A phenylalanine on one helix of HrpF, a protein from Enterobacterales, lay amid the hydrophobic side chains of an 83-residue minibinder, touched by all three of the binder's helices. Every complex described here was modelled, and every binding outcome is a prediction drawn from those models, not a measurement.

The target sequence: MSSDPIQRRLIQEVVSTQNSMASVAQQDAGQPYDIGDMYAFNFALQDVANANWANSQYTQYKYGISKAIINAIN

The starting binder: SLEDVINYLKNIDAFSKKAPGPLSKVLSSAKSAISSELSKLIAAADDDEDEEKEEKAMSKIAKAQISATKAFQKELEKEEEEQ

Co-folded model of the target and the binder:
């Protein structure tokens, strides 16, 4: 696990949102999805997208800092 | 991660098989777009020296996931209003 507490929290959110999405998507197929199921899946989609976006943006931020430091010493 | 994107595609595929036609169509389009970006991520991962390329591919996947969420929500609101 990363020693970066921000990155650790972001990764935990990605995992958590993926688990929630799987739970909604893999309900027993014997019943038709109702409108509540559709909204639940939409919330799960949103949660996964937001978690992945935040993690991606934080990773790019860290990479940008490292690149700026390298360029400054060259 | 790559595994997270694979799981995402697996879950939208599973849900699309049971969703009403218009919502299923939105999910199928999202699957196609994100699968295309996943192929680019796999290619970037094969090239060990281009970490920036991998990060850009992940960012595009995240943007595609946001777009899919918005399209699904919009279609869901239309389905609710048509009842």

That phenylalanine, target Phe41, belonged to a largely nonpolar patch with Met21, Met38 and Leu45. The binder's third helix ran from there past target Trp53 to Tyr63. Each step made two swaps in the incumbent, the best binder so far.

## Step 1: Ala14 and Leu27

With asparagine in place of Ala14 and alanine in place of Leu27, the binder underperformed in silico. Ala14 had grazed target Ala25, while Leu27, on the second helix, had rested against target Phe41. The variant could not be placed reliably, but shortening the leucine may have uncovered that ring.

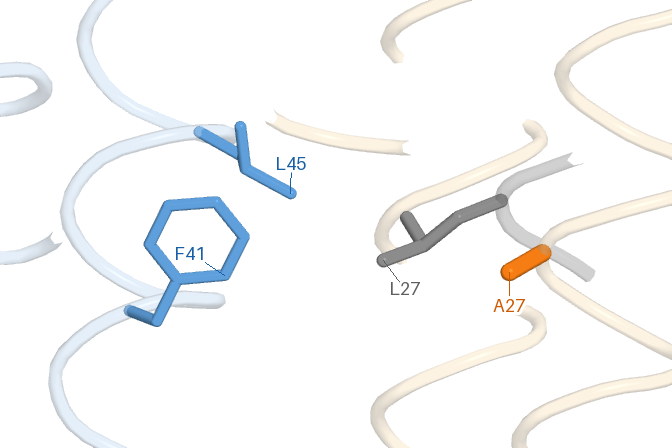
Alanine in place of Leu27 near target Phe41 and Leu45, with the old side chain gray, the new orange and target residues blue. Dashes in these pictures mark polar contacts in a single prediction; the discussion ignores those that don't recur across predictions.

## Step 2: Glu55 and Ala62

Lysine in place of Glu55 and glycine in place of Ala62 were predicted to impair binding severely. On the third helix, Glu55 had touched target Thr59 and Tyr63, and Ala62 target Asn52 and Trp53. No trustworthy complex emerged; glycine's flexibility perhaps weakened the helix.

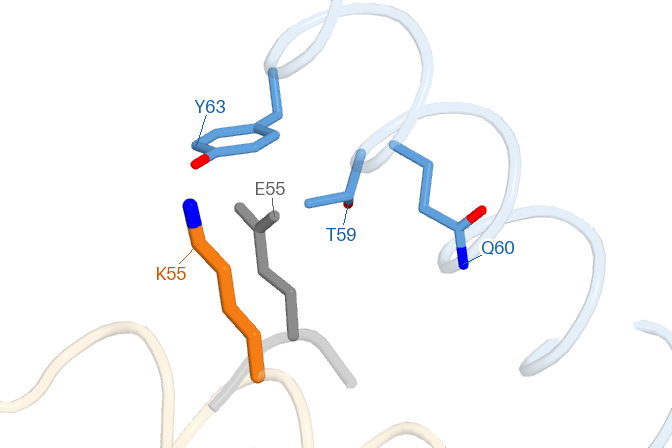
Lysine in place of Glu55, beside target Thr59, Gln60 and Tyr63.

## Step 3: Glu55 and Thr69

Arginine in place of Glu55, with isoleucine in place of Thr69, was expected to reduce affinity. Arginine added a hydrogen bond to target Tyr63, but isoleucine, lacking a hydroxyl, gave up threonine's bond to the backbone of target Leu45. Binder Asn11 also lost its bond to target Gln26. These losses may have outweighed the gains.

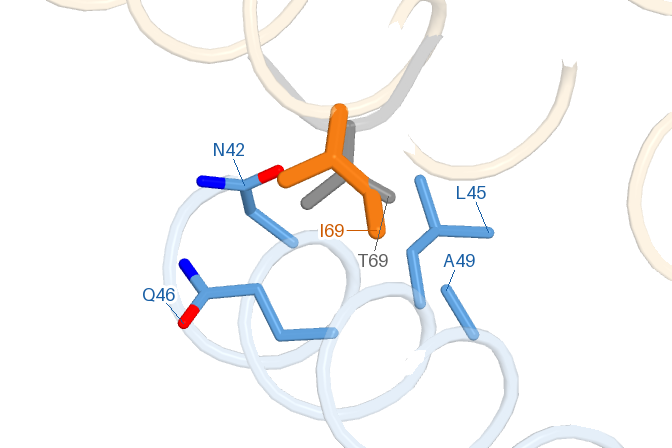
Isoleucine in place of Thr69, near target Leu45 and Gln46.

## Step 4: Tyr8 and Glu52

A variant with arginine in place of Tyr8 and glutamine in place of Glu52 underperformed badly in silico. Tyr8, on the first helix, had nestled against target Met21, Leu45 and Val48, and Glu52 against target Tyr63. The new arrangement was uncertain, but Tyr8's greasy surroundings probably suited a charge poorly.

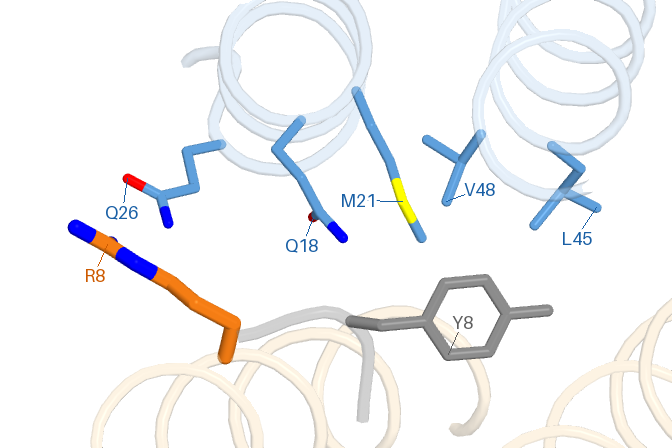
Arginine in place of Tyr8, overlaid on the incumbent's pose near target Met21, Leu45 and Val48.

## Step 5: Ala19 and Ala62

Isoleucine in place of Ala19 and glutamate in place of Ala62 left predicted binding about level, so the incumbent stayed. In the binder's loop, isoleucine made fuller contact with target Tyr33 and Met38. Glutamate hydrogen-bonded to target Ser56, but binder positions 62, 63 and 66 stopped packing against target Trp53. The changes plausibly cancelled.

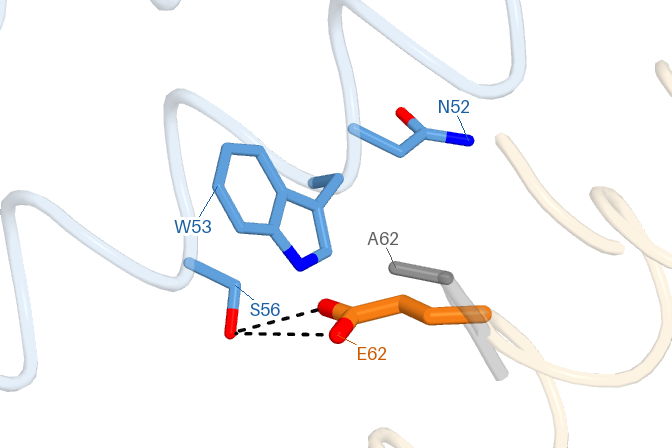
Glutamate in place of Ala62, with target Asn52, Trp53 and Ser56.

## Step 6: Lys18 and Thr69

Putting tyrosine in place of Lys18 and methionine in place of Thr69 was predicted to impair binding. Tyrosine spread along the target loop from Ala29 to Tyr33, and methionine kept threonine's neighbours. However, the old hydrogen bonds to the target backbone at Gln27 and Leu45 vanished, and packing apparently did not compensate.

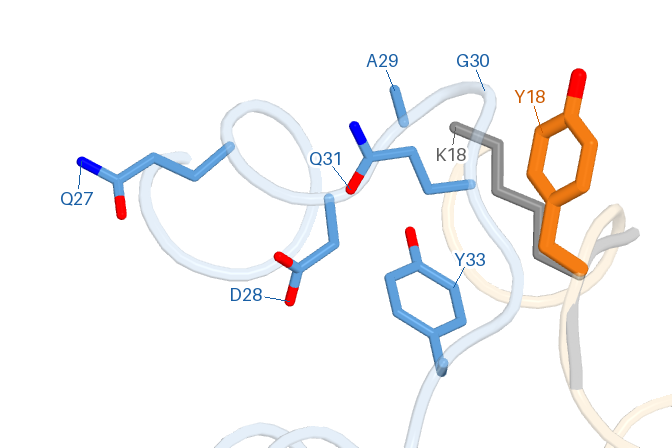
Tyrosine in place of Lys18, along target Gln27 to Gln31 and Tyr33.

## Step 7: Phe15 and Ser59

Given isoleucine in place of Phe15 and lysine in place of Ser59, the design underperformed in silico. Phe15 had sat among target Ala25, Tyr33, Met38 and Phe41, whereas Ser59 had only skimmed the target helix bearing Trp53. Without a dependable model, loss of the ring was only a likely cause.

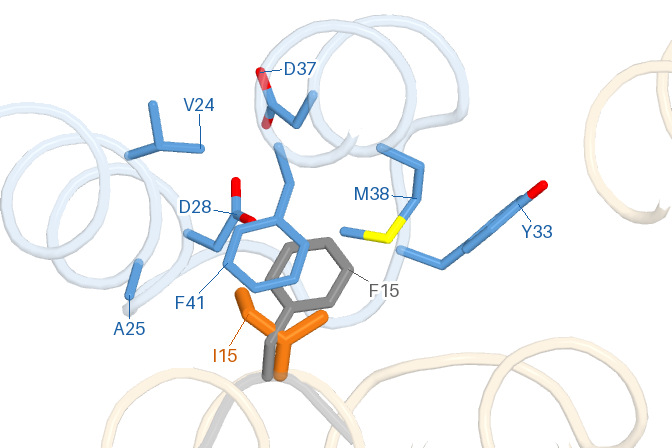
Isoleucine in place of Phe15, among target Ala25, Tyr33, Met38 and Phe41.

## Step 8: Ile12 and Gln73

Threonine in place of Ile12 and tyrosine in place of Gln73 were expected to reduce affinity sharply. Ile12 had pressed against target Met21 and Phe41, and Gln73 against target Asn42. The variant's position was unresolved; burying threonine's hydroxyl or accommodating tyrosine's bulk could have been costly.

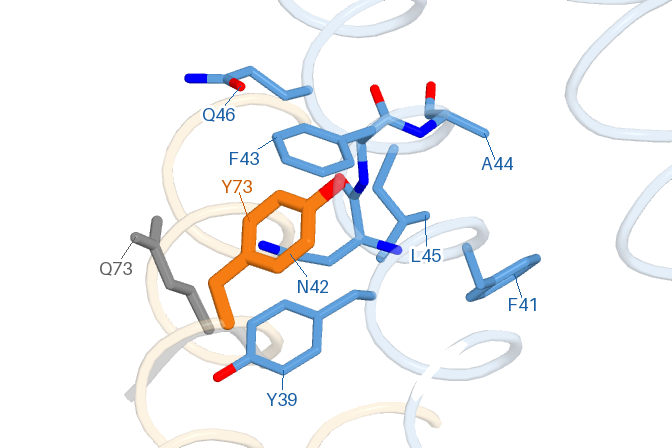
Tyrosine in place of Gln73, superimposed on the incumbent's pose around target Asn42 and Gln46.

## Step 9: Glu52 and Phe72

With serine in place of Glu52 and tyrosine in place of Phe72, the variant roughly matched the incumbent in silico and was not kept. Serine lost touch with target Tyr63. Tyrosine preserved the ring's contacts with target Phe41, Asn42 and Leu45 and hydrogen-bonded to the Met38 backbone, suggesting room for a hydroxyl that finds a partner.

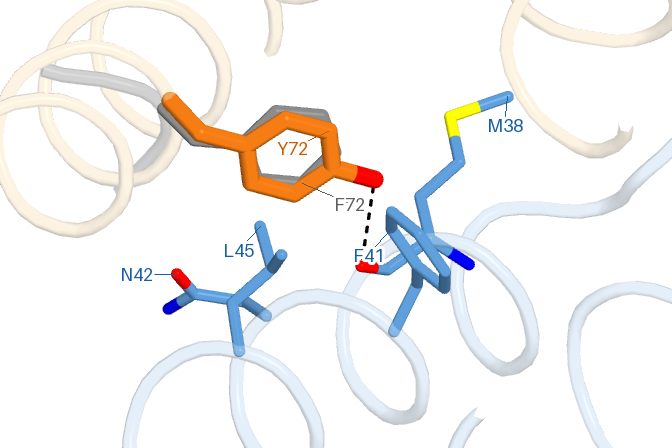
Tyrosine in place of Phe72, beside target Met38, Phe41, Asn42 and Leu45.

## Step 10: Ala14 and Leu76

Isoleucine in place of Ala14 and valine in place of Leu76 were predicted to improve binding, and both entered the incumbent. Where alanine had scarcely reached target Ala25, isoleucine lay against both Ala25 and Gln26. Valine retained target Met38 and Tyr39. Elsewhere, binder Glu55 gained a hydrogen bond to target Gln60, and target Met38 exchanged contact with binder Phe15 for Glu79. Fuller packing at position 14 may have helped, though neither swap was tested alone.

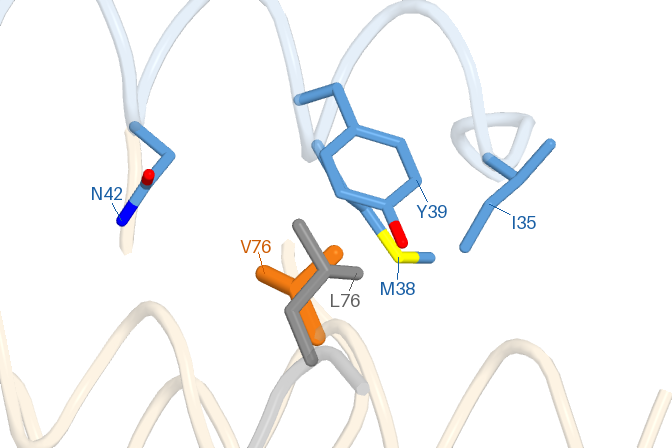
Valine in place of Leu76, near target Met38 and Tyr39.

## Step 11: Phe15 and Gln65

The binder carrying glutamine in place of Phe15 and methionine in place of Gln65 greatly underperformed the new incumbent in silico. Phe15 had contacted target Ala25, Tyr33 and Phe41, and Gln65 had hydrogen-bonded to target Asn52. No reliable structure resulted, but each swap reversed a polarity that seemed to suit its surroundings.

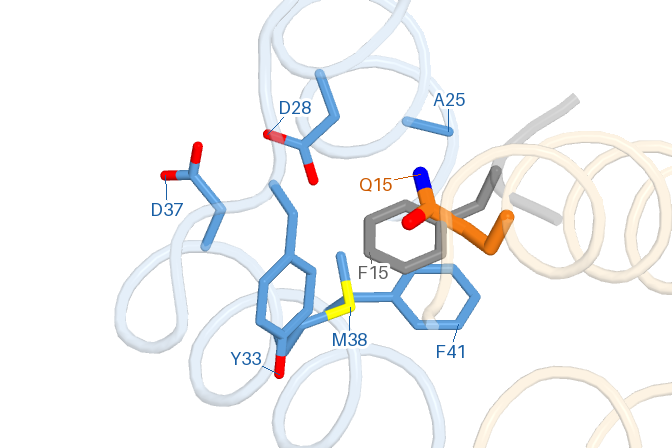
Glutamine in place of Phe15, facing target Ala25, Tyr33 and Phe41.

## Step 12: Phe15 and Lys63

Isoleucine in place of Phe15, now with glycine in place of Lys63, was expected to reduce affinity. Isoleucine reached target Ala25 and Phe41 but missed Tyr33, and glycine gave up most of lysine's contact with target Trp53. Binder Leu27 also slipped off target Phe41. Thinner cover over these aromatic rings was a plausible cause.

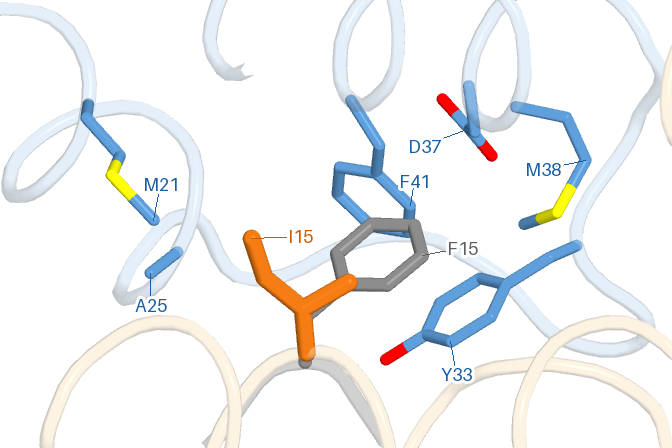
Isoleucine in place of Phe15, with target Ala25, Tyr33 and Phe41.

## Step 13: Val76 and Glu80

Tryptophan in place of Val76 and leucine in place of Glu80 were predicted to impair binding greatly. Both original residues had leaned on target Tyr39, with Glu80 also hydrogen-bonding to it. Leucine's side chain cannot make that bond, and tryptophan may have crowded the site, although the geometry remained uncertain.

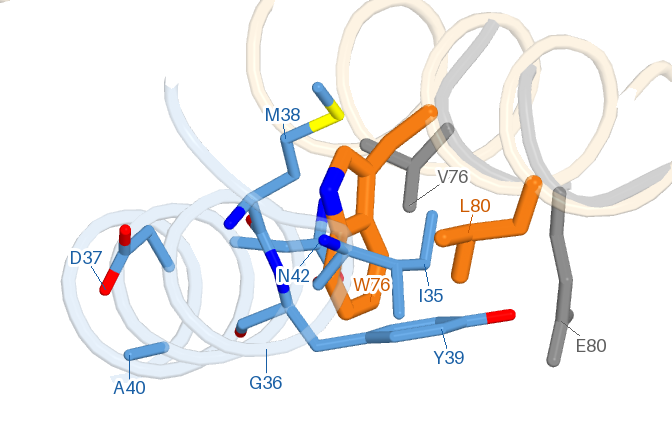
Tryptophan in place of Val76 and leucine in place of Glu80, overlaid on the incumbent's pose near target Ile35, Met38 and Tyr39.

## Step 14: Phe15 and Glu52

With tryptophan in place of Phe15 and isoleucine in place of Glu52, the design underperformed by a wide margin in silico. It found no convincing placement. Because Glu52 had only brushed target Tyr63, suspicion fell on tryptophan, perhaps too large for the space between target Ala25, Tyr33 and Phe41.

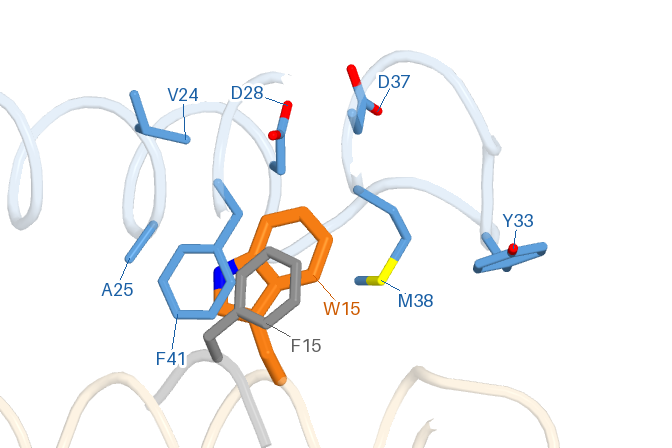
Tryptophan in place of Phe15, amid target Ala25, Tyr33 and Phe41.

## Step 15: Ile66 and Glu79

Leucine in place of Ile66 and glutamine in place of Glu79 were expected to reduce affinity steeply. Ile66 had met target Trp53, and Glu79 target Met38. The variant could not be positioned with confidence, and those contacts did not explain so large an effect from such conservative swaps.

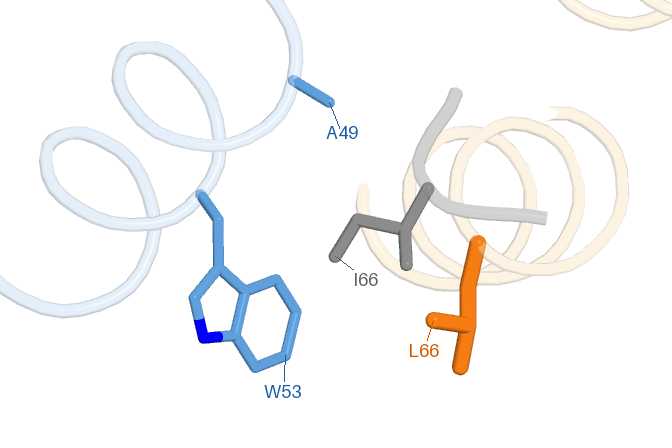
Leucine in place of Ile66, superimposed on the incumbent's pose beside target Ala49 and Trp53.

## Step 16: Leu23 and Val76

Together, phenylalanine in place of Leu23 and glutamine in place of Val76 were predicted to impair binding severely. Leu23 and Val76 had both rested on target Met38. No dependable complex formed in the model; added bulk or polarity may have disrupted the packing around that methionine.

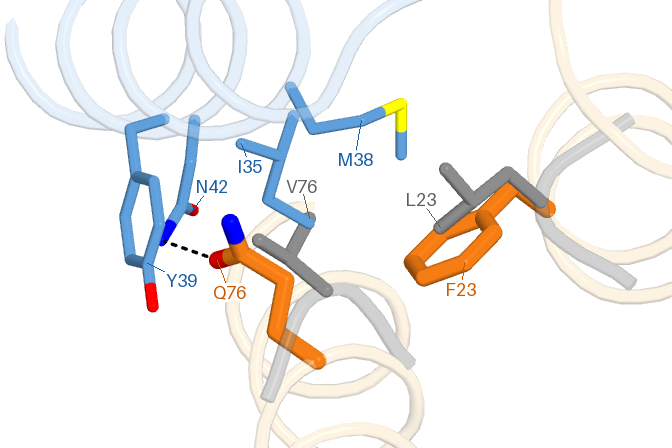
Glutamine in place of Val76 and phenylalanine in place of Leu23, around target Met38 and Tyr39.

## Step 17: Asp4 and Glu55

With leucine in place of both Asp4 and Glu55, the variant outperformed the incumbent in silico and replaced it. Position 4 shifted its packing from target Val14 to Gln18, keeping its backbone hydrogen bond. Leu55 gave up glutamate's side-chain bonds to target Ser56 and Gln60, but lay against Thr59 and Tyr63 and bonded to Gln60 through its own backbone. Binder Glu51 reached target Tyr63, and binder Glu52 formed a salt bridge with target Lys67. Either leucine could have driven the gain.

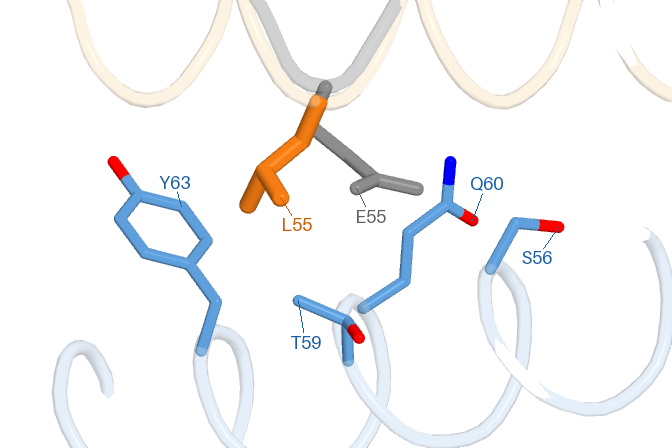
Leucine in place of Glu55, with target Ser56, Thr59, Gln60 and Tyr63.

## The resulting binder

The best design carried Leu4, Ile14, Leu55 and Val76. It far outperformed the starting binder in silico, and its interface was modelled with confidence.

Its sequence: SLELVINYLKNIDIFSKKAPGPLSKVLSSAKSAISSELSKLIAAADDDEDEEKELKAMSKIAKAQISATKAFQKEVEKEEEEQ

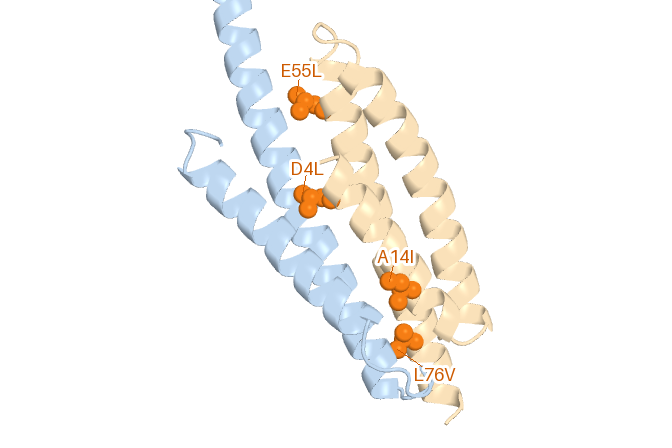
The final complex, with the target pale blue, the binder pale orange and side chains changed from the start as orange spheres.

The predictions favored a closely fitted hydrophobic surface over target Met21, Met38, Phe41 and Leu45, supplied by binder Tyr8, Ile12, Phe15, Leu23, Leu27 and either phenylalanine or tyrosine at 72. Around it, they favored aliphatic side chains at binder positions 4, 14, 55 and 76, with Ala62, Lys63 and Ile66 kept against target Trp53. Binder Asn11, Lys18, Gln65, Thr69 and Glu80 supplied hydrogen bonds.

Because swaps came in pairs, each warning was an inference. The predictions disfavored replacing Phe15, adding polarity at 8, 12 or 76, placing large rings at 23 or 76, putting positive charge at 55, removing Thr69's hydroxyl, and introducing glycine opposite target Trp53.